# Gripping a patch of loops on ureidoglycolate hydrolase

How do you hold a protein surface made mostly of loops? This site on a ureidoglycolate hydrolase from Eubacteriales offers exposed backbone, scattered charges and a few greasy side chains. Water already satisfies its polar groups, so a binder has to replace the hydrogen bonds it displaces.

The target: MRKIKAKKITLESFKEFGEFYSYLRPTGNNFGIFYPDTIKYPVSGNIPVAFSAMVNEKPEKYIVSAVEYHNYTCEIILPLDDDIIVHVAPCAKNIVPEKTEAFIVPKGTAVKINTGVWHKAPMPVHNDRVHMLIVLPERTYMNDINVVEYKEEDKIEITI

The starting design, a 63-residue minibinder: PKLHLQPDYFESEEAMIRYGIADLREGIQMVRDAYGDRLPESPIAQKYIAEAEEMIRELEALL

The two are predicted to dock like this:
């Protein structure tokens, strides 16, 4: 099984997959106490954007066994109470397990994963579980989720 | 405008400085777009742009 090491997220290293912003350690242009427009979600039409909860548990090993993508939306993920491991691979017609990268995203840092980028539910780094805020259009889990389960040869173990 | 840069977002000081410059330039463009033809008559917008341009020059001097 191929092994990859999770790395610190930086704007340069995550640029192909999306963007991130720390709400506990804000950066950039501001008006004193207010940092405007830090993560932008494009909206169009009438589909509501939903703010959902995700609770995931720490596995014994960090194994990537499946990946998914969304055709019509980016996805925002904000870990509330632990650091998380986020794994991503570039948007492509098919899976590209050989291009997978893994990132440690600190508690309080939101990631925005670009439309079409391969990913799956993030996993907690320290605690038995992590609570996350998820931002997606309503019903994305029903009408815009495209899952591929990996064959054994494609599975990846993420190390910290 | 004010600018606060967190080094841990970046792999290098140069990347951080270039991000700061780009962020200030985006702010200038947003003000120009918002005011359009009213900009010559808008001292608040002009001051914002002037201060941001000075901050950009200071950052460019560090590169």
């Amino acid at each position: 099984m191929r092994k990859i090491k999770a790395k610190k997220i930086t704007l340069e290293s995550f640029k192909e997959f999306g963007e991130f912003y720390s709400y506990l350690r804000p950066t950039g242009n501001n008006f004193g106490i207010f940092y405007p427009d830090t993560i932008k979600y494009p909206v169009s039409g009438n589909i509501p954007v939903a703010f959902s909860a995700m609770v995931n548990e720490k596995p014994e090993k960090y194994i990537v066994s499946a990946v998914e993508y969304h055709n019509y939306t980016c996805e925002i993920i904000l870990p509330l109470d632990d650091d998380i491991i986020v794994h991503v691979a570039p948007c492509a017609k098919n899976i590209v397990p050989e291009k997978t990268e893994a990132f440690i995203v600190p508690k309080g840092t939101a990631v925005k994963i670009n439309t079409g980028v391969w990913h799956k539910a993030p996993m907690p780094v320290h605690n038995d579980r992590v609570h996350m805020l998820i931002v997606l259009p309503e019903r994305t889990y029903m009408n815009d989720i495209n899952v591929v389960e990996y064959k054994e040869e494609d599975k990846i173990e993420i190390t910290i | 405008p004010k600018l606060h840069l967190q080094p841990d977002y970046f792999e290098s000081e140069e990347a951080m400085i270039r991000y700061g410059i780009a962020d200030l330039r985006e702010g200038i463009q947003m003000v120009r777009d918002a005011y359009g033809d009213r900009l010559p008559e808008s001292p608040i917008a002009q001051k914002y742009i002037a201060e941001a341009e000075e901050m950009i020059r200071e950052l460019e001097a560090l590169l």

The binder lays its N-terminal loop across the target, pairing backbone with the target's L11, G28 and N30, while its helices reach N29 and K40. Each step tests one or more swaps against the baseline, the best design so far. All structures and outcomes here come from computer prediction, and none has been measured.

## 1. H4L

Q: Is H4L worth making in the binder?

A: Probably not; binding is predicted to fall. The binder's H4 uses its backbone to hydrogen-bond with the target's T27 and G28. Leucine has the same backbone groups, yet the variant finds no reliable placement, so the contacts leave the loss unexplained.

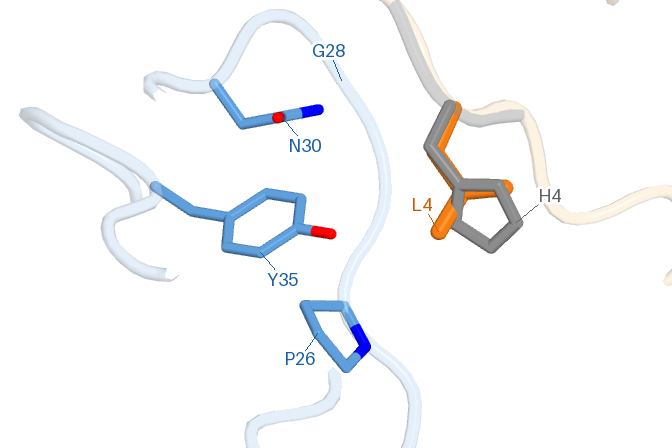
H4L near the target's P26, G28, N30 and Y35, with the old side chain gray, the new one orange and target residues blue. These views use one predicted model apiece and draw its polar contacts as dashes; the discussion ignores those that don't recur across predictions.

## 2. F10V and D23L

Q: Does the F10V, D23L variant bind less or more avidly than the baseline?

A: Far less avidly, the prediction says. In the baseline, F10 rests on the target's L11 and D23 hydrogen-bonds to the backbone of the target's N29. With a smaller side chain at 10 and a nonpolar one at 23, the binding mode becomes uncertain. Either swap could be responsible.

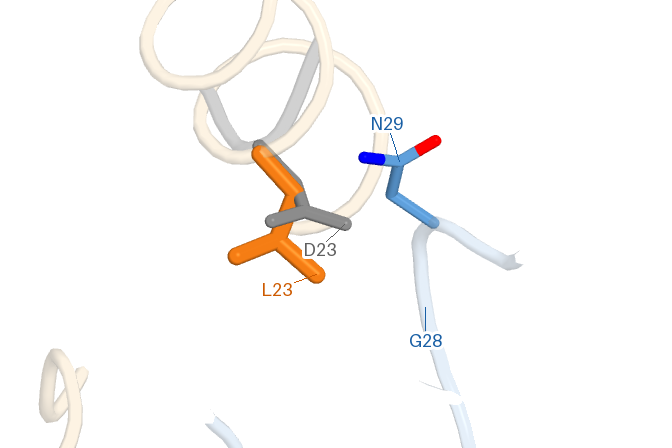
D23L, overlaid on the earlier design's pose, near the target's G28 and N29.

## 3. P1T

Q: How does P1T rate as a change to binding?

A: Harmful, most likely. The binder's P1 only grazes the target's N29 and N30, but with threonine the complex is no longer predicted with confidence. Proline's ring may help by restraining the chain's end.

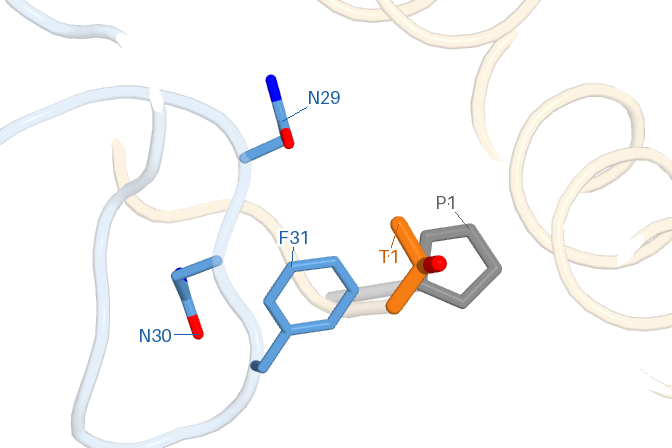
P1T beside the target's N29, N30 and F31.

## 4. K2N

Q: How does the K2N variant bind compared with the baseline?

A: About the same, by prediction. Asparagine keeps the backbone pairing with the target's N30 and adds packing and a hydrogen bond to that residue. Such a bond may merely replace one to water. K2 stays.

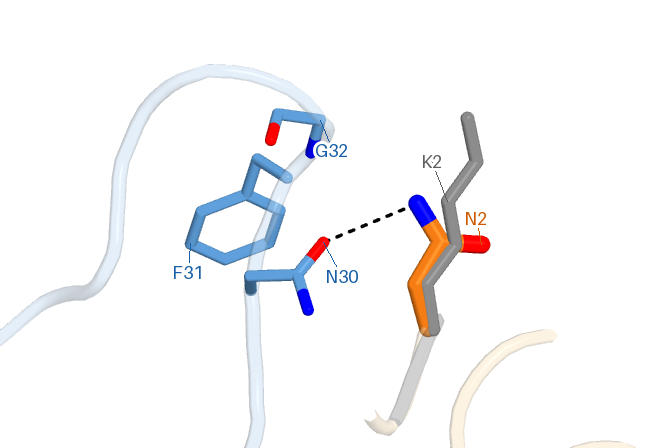
K2N beside the target's N30, F31 and G32.

## 5. Y19V

Q: Does Y19V improve complementarity with the target?

A: No, predicted binding worsens sharply. From the binder's first helix, Y19 lies against the target's L11 and T27. Valine is probably too short to span that space, and the variant has no dependable fit.

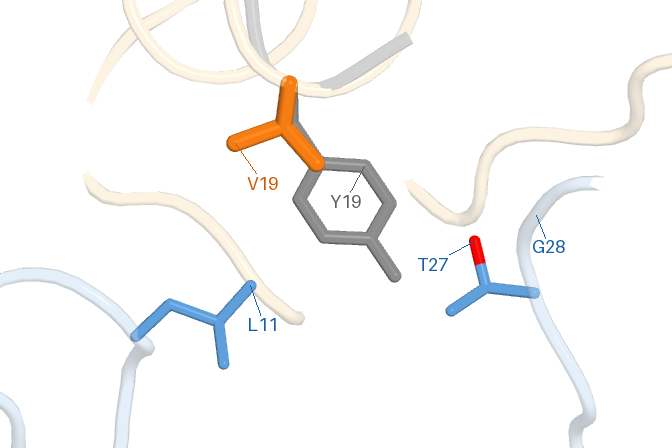
Y19V near the target's L11, T27 and G28.

## 6. F10H

Q: Is F10H worth a try?

A: Probably, yes; a gain in binding is predicted. Phenylalanine touches only the target's L11. Histidine keeps that contact and also packs against and hydrogen-bonds to the target's E12, so a polar ring seems to suit this acidic neighbor.

Nearby, the binder's A15 meets E12, while its Y9 shifts toward the target's R25 at the expense of contacts with L11, Y21 and S22. F10H joins the baseline.

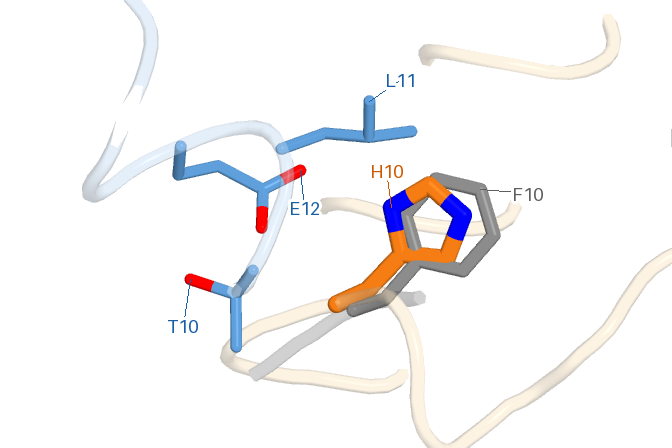
F10H beside the target's T10, L11 and E12.

## 7. D23S

Q: Does the D23S variant bind less or more avidly than the baseline?

A: More avidly, according to the model. Serine preserves aspartate's hydrogen bond to the backbone of the target's N29. The new contacts are elsewhere: the binder's Y19 reaches the target's G28, and its M30 meets the target's P36 and D37. The smaller residue may let the helix settle closer. D23S is carried forward.

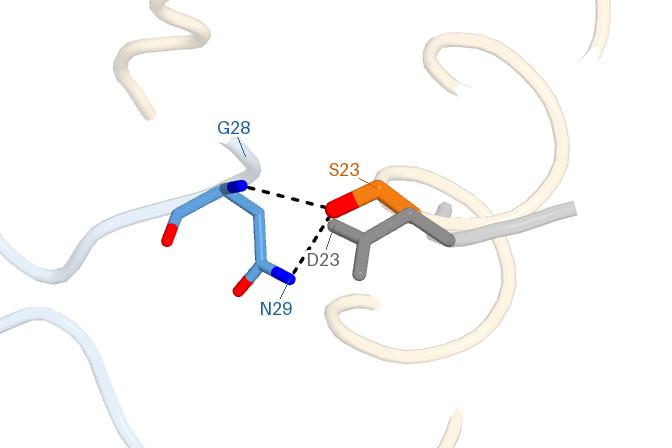
D23S near the target's G28 and N29.

## 8. Q6G

Q: How does Q6G rate for binding?

A: Very harmful, most likely. The binder's Q6 hydrogen-bonds to the target's R25 and the backbone of P26, whereas glycine just brushes T27. The binder's Y19 gains a hydrogen bond to T27, but its K2 and H4 lose backbone bonds to the target's N30 and T27. Losing an anchor while adding flexibility probably loosens the loop.

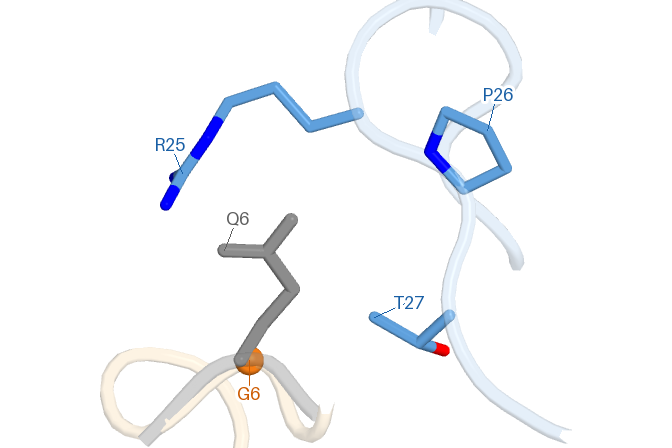
Q6G beside the target's R25, P26 and T27.

## 9. H10F

Q: How does the H10F variant compare with the baseline?

A: It is predicted to bind much more weakly. Restoring phenylalanine, now alongside the binder's S23, removes the group that hydrogen-bonds to the target's E12, and no convincing complex emerges. This supports the reading of step 6.

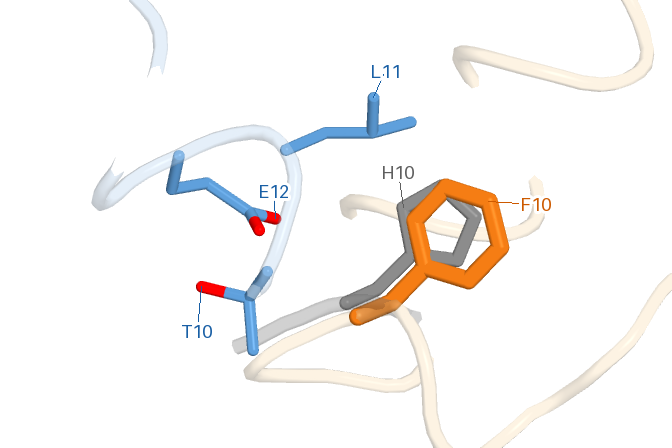
H10F beside the target's T10, L11 and E12.

## 10. D8V

Q: Does D8V make a better match to the target?

A: No, modelled binding gets far worse. The binder's D8 forms salt bridges with the target's K8 and R25. Valine offers these positive residues no countercharge, which plausibly explains why its placement is uncertain.

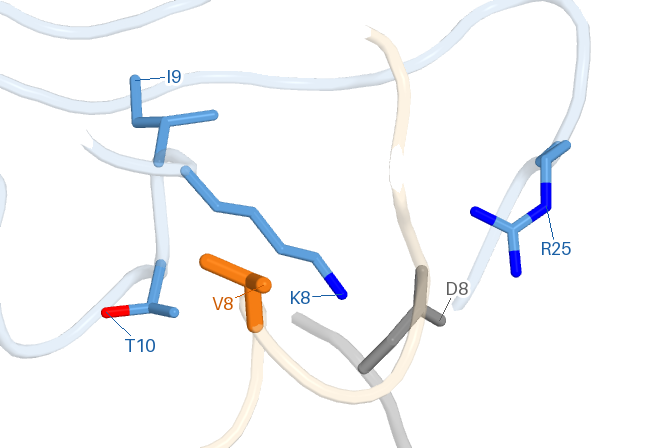
D8V, overlaid on the earlier design's pose, near the target's K8, T10 and R25.

## 11. H10Y

Q: What about H10Y: is it worth it?

A: Probably not; a steep fall in binding is predicted. The binder's H10 fits against the target's L11 and E12, while the tyrosine variant cannot be placed confidently. Tyrosine can donate a hydrogen bond too, but its more distant hydroxyl may be badly positioned for E12.

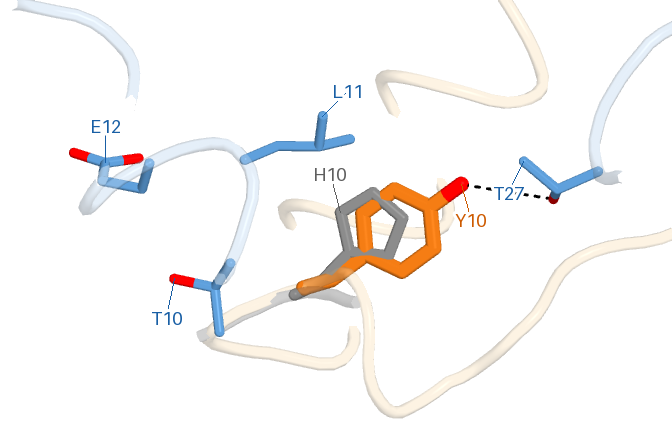
H10Y near the target's T10, L11, E12 and T27.

## 12. M30R

Q: Does the M30R variant bind less or more avidly than the baseline?

A: More avidly, by prediction. The binder's M30 rests on the target's F31, P36 and D37. Arginine gives up F31 but keeps P36, forms a salt bridge with D37 and hydrogen-bonds to N29. Its long stem and charged tip appear well matched to this mixed surface.

The binder's K2 also gains a backbone hydrogen bond to the target's N29, and its Q6 touches T27. M30R enters the baseline.

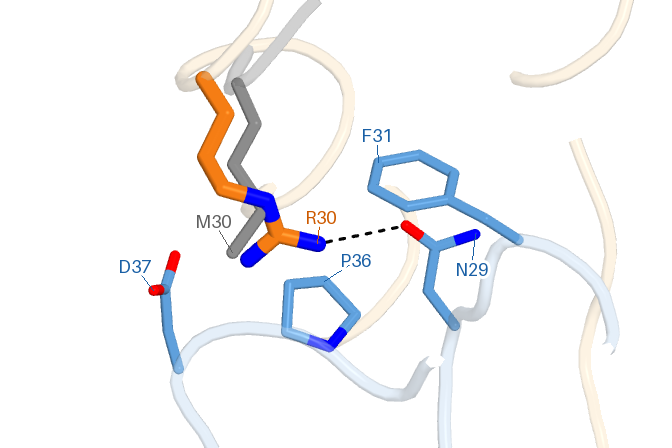
M30R among the target's N29, F31, P36 and D37.

## 13. A61G

Q: How does A61G rate as a modification?

A: Neutral for binding, most likely. Position 61 sits near the end of the binder's second helix, where neither residue makes lasting contact with the target. The baseline keeps alanine.

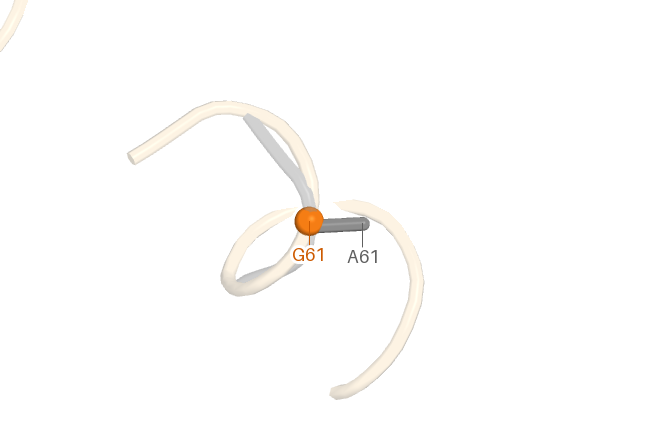
A61G, with no target residue close enough to draw.

## 14. L3M

Q: How does the L3M variant bind relative to the baseline?

A: More weakly, the model suggests. Leucine lies against the target's G28, and methionine touches both G28 and N29. However, the binder's K2 stops packing on the target's N30, so the longer side chain may disturb its neighbor's fit.

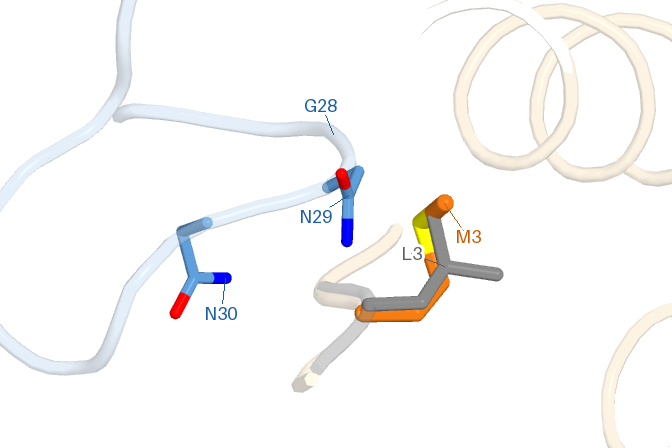
L3M beside the target's G28, N29 and N30.

## 15. L5K

Q: Does L5K improve the fit at the interface?

A: No, predicted binding drops heavily. The binder's L5 hardly reaches the target's T27, yet lysine leaves the complex poorly defined. Target contacts don't explain this; perhaps leucine helps shape the binder's own loop.

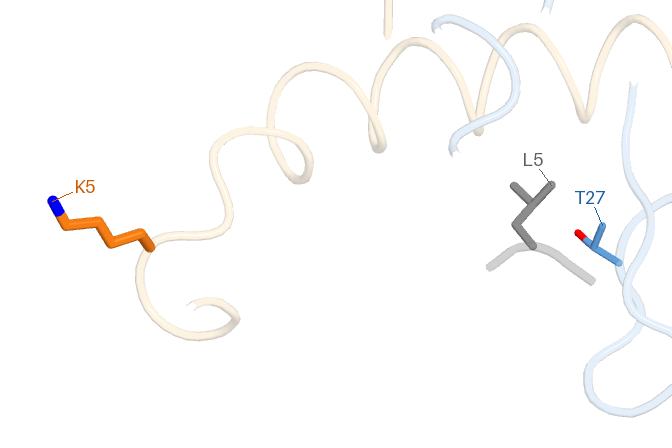
L5K, overlaid on the earlier design's pose, near the target's T27.

## 16. E11H

Q: Is E11H worth making?

A: Probably not; binding is expected to fall a long way. The binder's E11 hydrogen-bonds to the target's T10, packs against T10 and E12, and bonds to E12 through its backbone. Histidine removes a negative charge near E12 but yields no trustworthy pose. Glutamate's reach and hydrogen bonding may matter more than any repulsion.

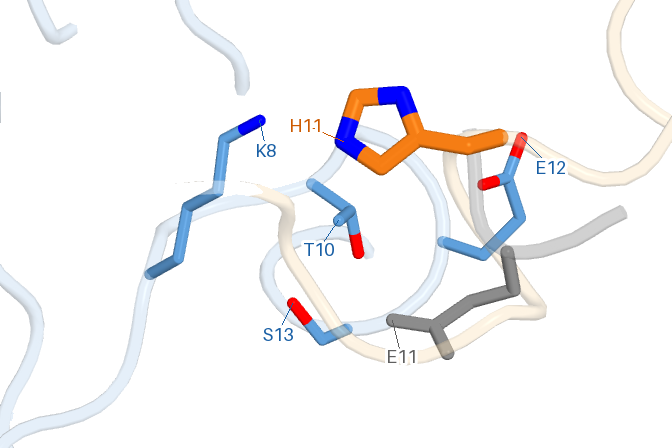
E11H, overlaid on the earlier design's pose, near the target's K8, T10, E12 and S13.

## 17. H4L and S23E

Q: Does the H4L, S23E variant bind less or more avidly than the baseline?

A: More avidly, the prediction says. Like histidine, L4 makes backbone bonds to the target's T27 and G28 and touches Y35. E23 keeps the hydrogen bond to the target's N29 backbone and adds packing on G28. Meanwhile, the binder's Q6 loses packing on the target's R25 and T27, and its E26 loses a salt bridge to the target's K40.

H4L alone scores as a predicted loss in step 1, but that is a different background and S23E is never tested alone, so neither swap can claim the gain. Both are carried forward.

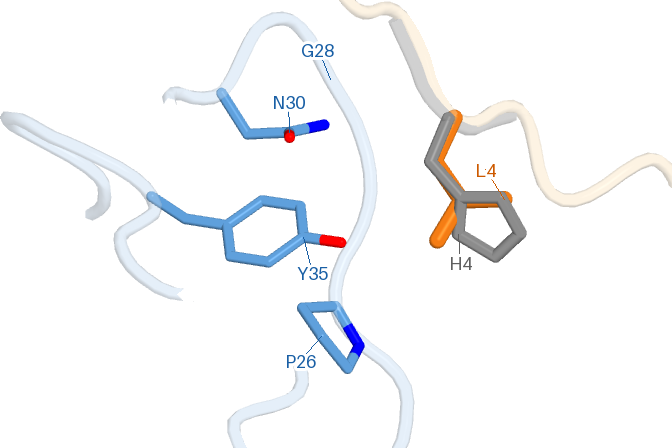
H4L near the target's P26, G28, N30 and Y35.

## 18. D8T

Q: How does D8T rate for binding?

A: Very harmful, most likely. Threonine is polar but cannot replace the salt bridges from the binder's D8 to the target's K8 and R25, and the binding mode is again unresolved. Together with D8V, this suggests a need for negative charge, though both replacements are also β-branched and could strain the loop.

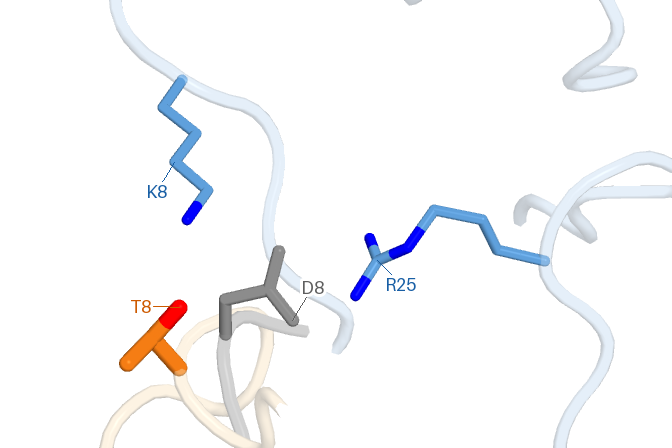
D8T, overlaid on the earlier design's pose, near the target's K8 and R25.

## What this target wants

The best design comes from step 17: PKLLLQPDYHESEEAMIRYGIAELREGIQRVRDAYGDRLPESPIAQKYIAEAEEMIRELEALL

It differs from the start by H4L, F10H, D23E and M30R. Its interface is modelled confidently, and its predicted binding is far better.

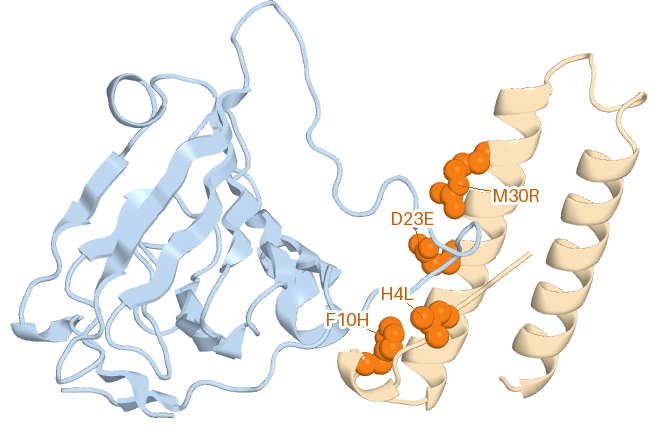
The final complex, with the target pale blue, the binder pale orange and side chains that differ from the start as orange spheres.

The predictions favor a binder loop whose positions 2, 4 and 9 pair backbone with the target's N30, G28 and L11. Along that loop, they favor glutamine at 6 for the target's R25 and P26, aspartate at 8 for K8 and R25, histidine at 10 for E12 and glutamate at 11 for T10. The binder's Y9 also covers the target's F20, R25 and T27, though it is never varied.

On the first helix, they favor a large ring at 19 over the target's L11 and T27, a polar residue at 23 that bonds to the N29 backbone, and arginine at 30 for D37 and N29.

They argue against glycine at binder position 6, uncharged β-branched residues at 8, phenylalanine or tyrosine at 10, histidine at 11 and valine at 19. The binder's P1, L3 and L5 also seem best kept, despite their modest contact with the target.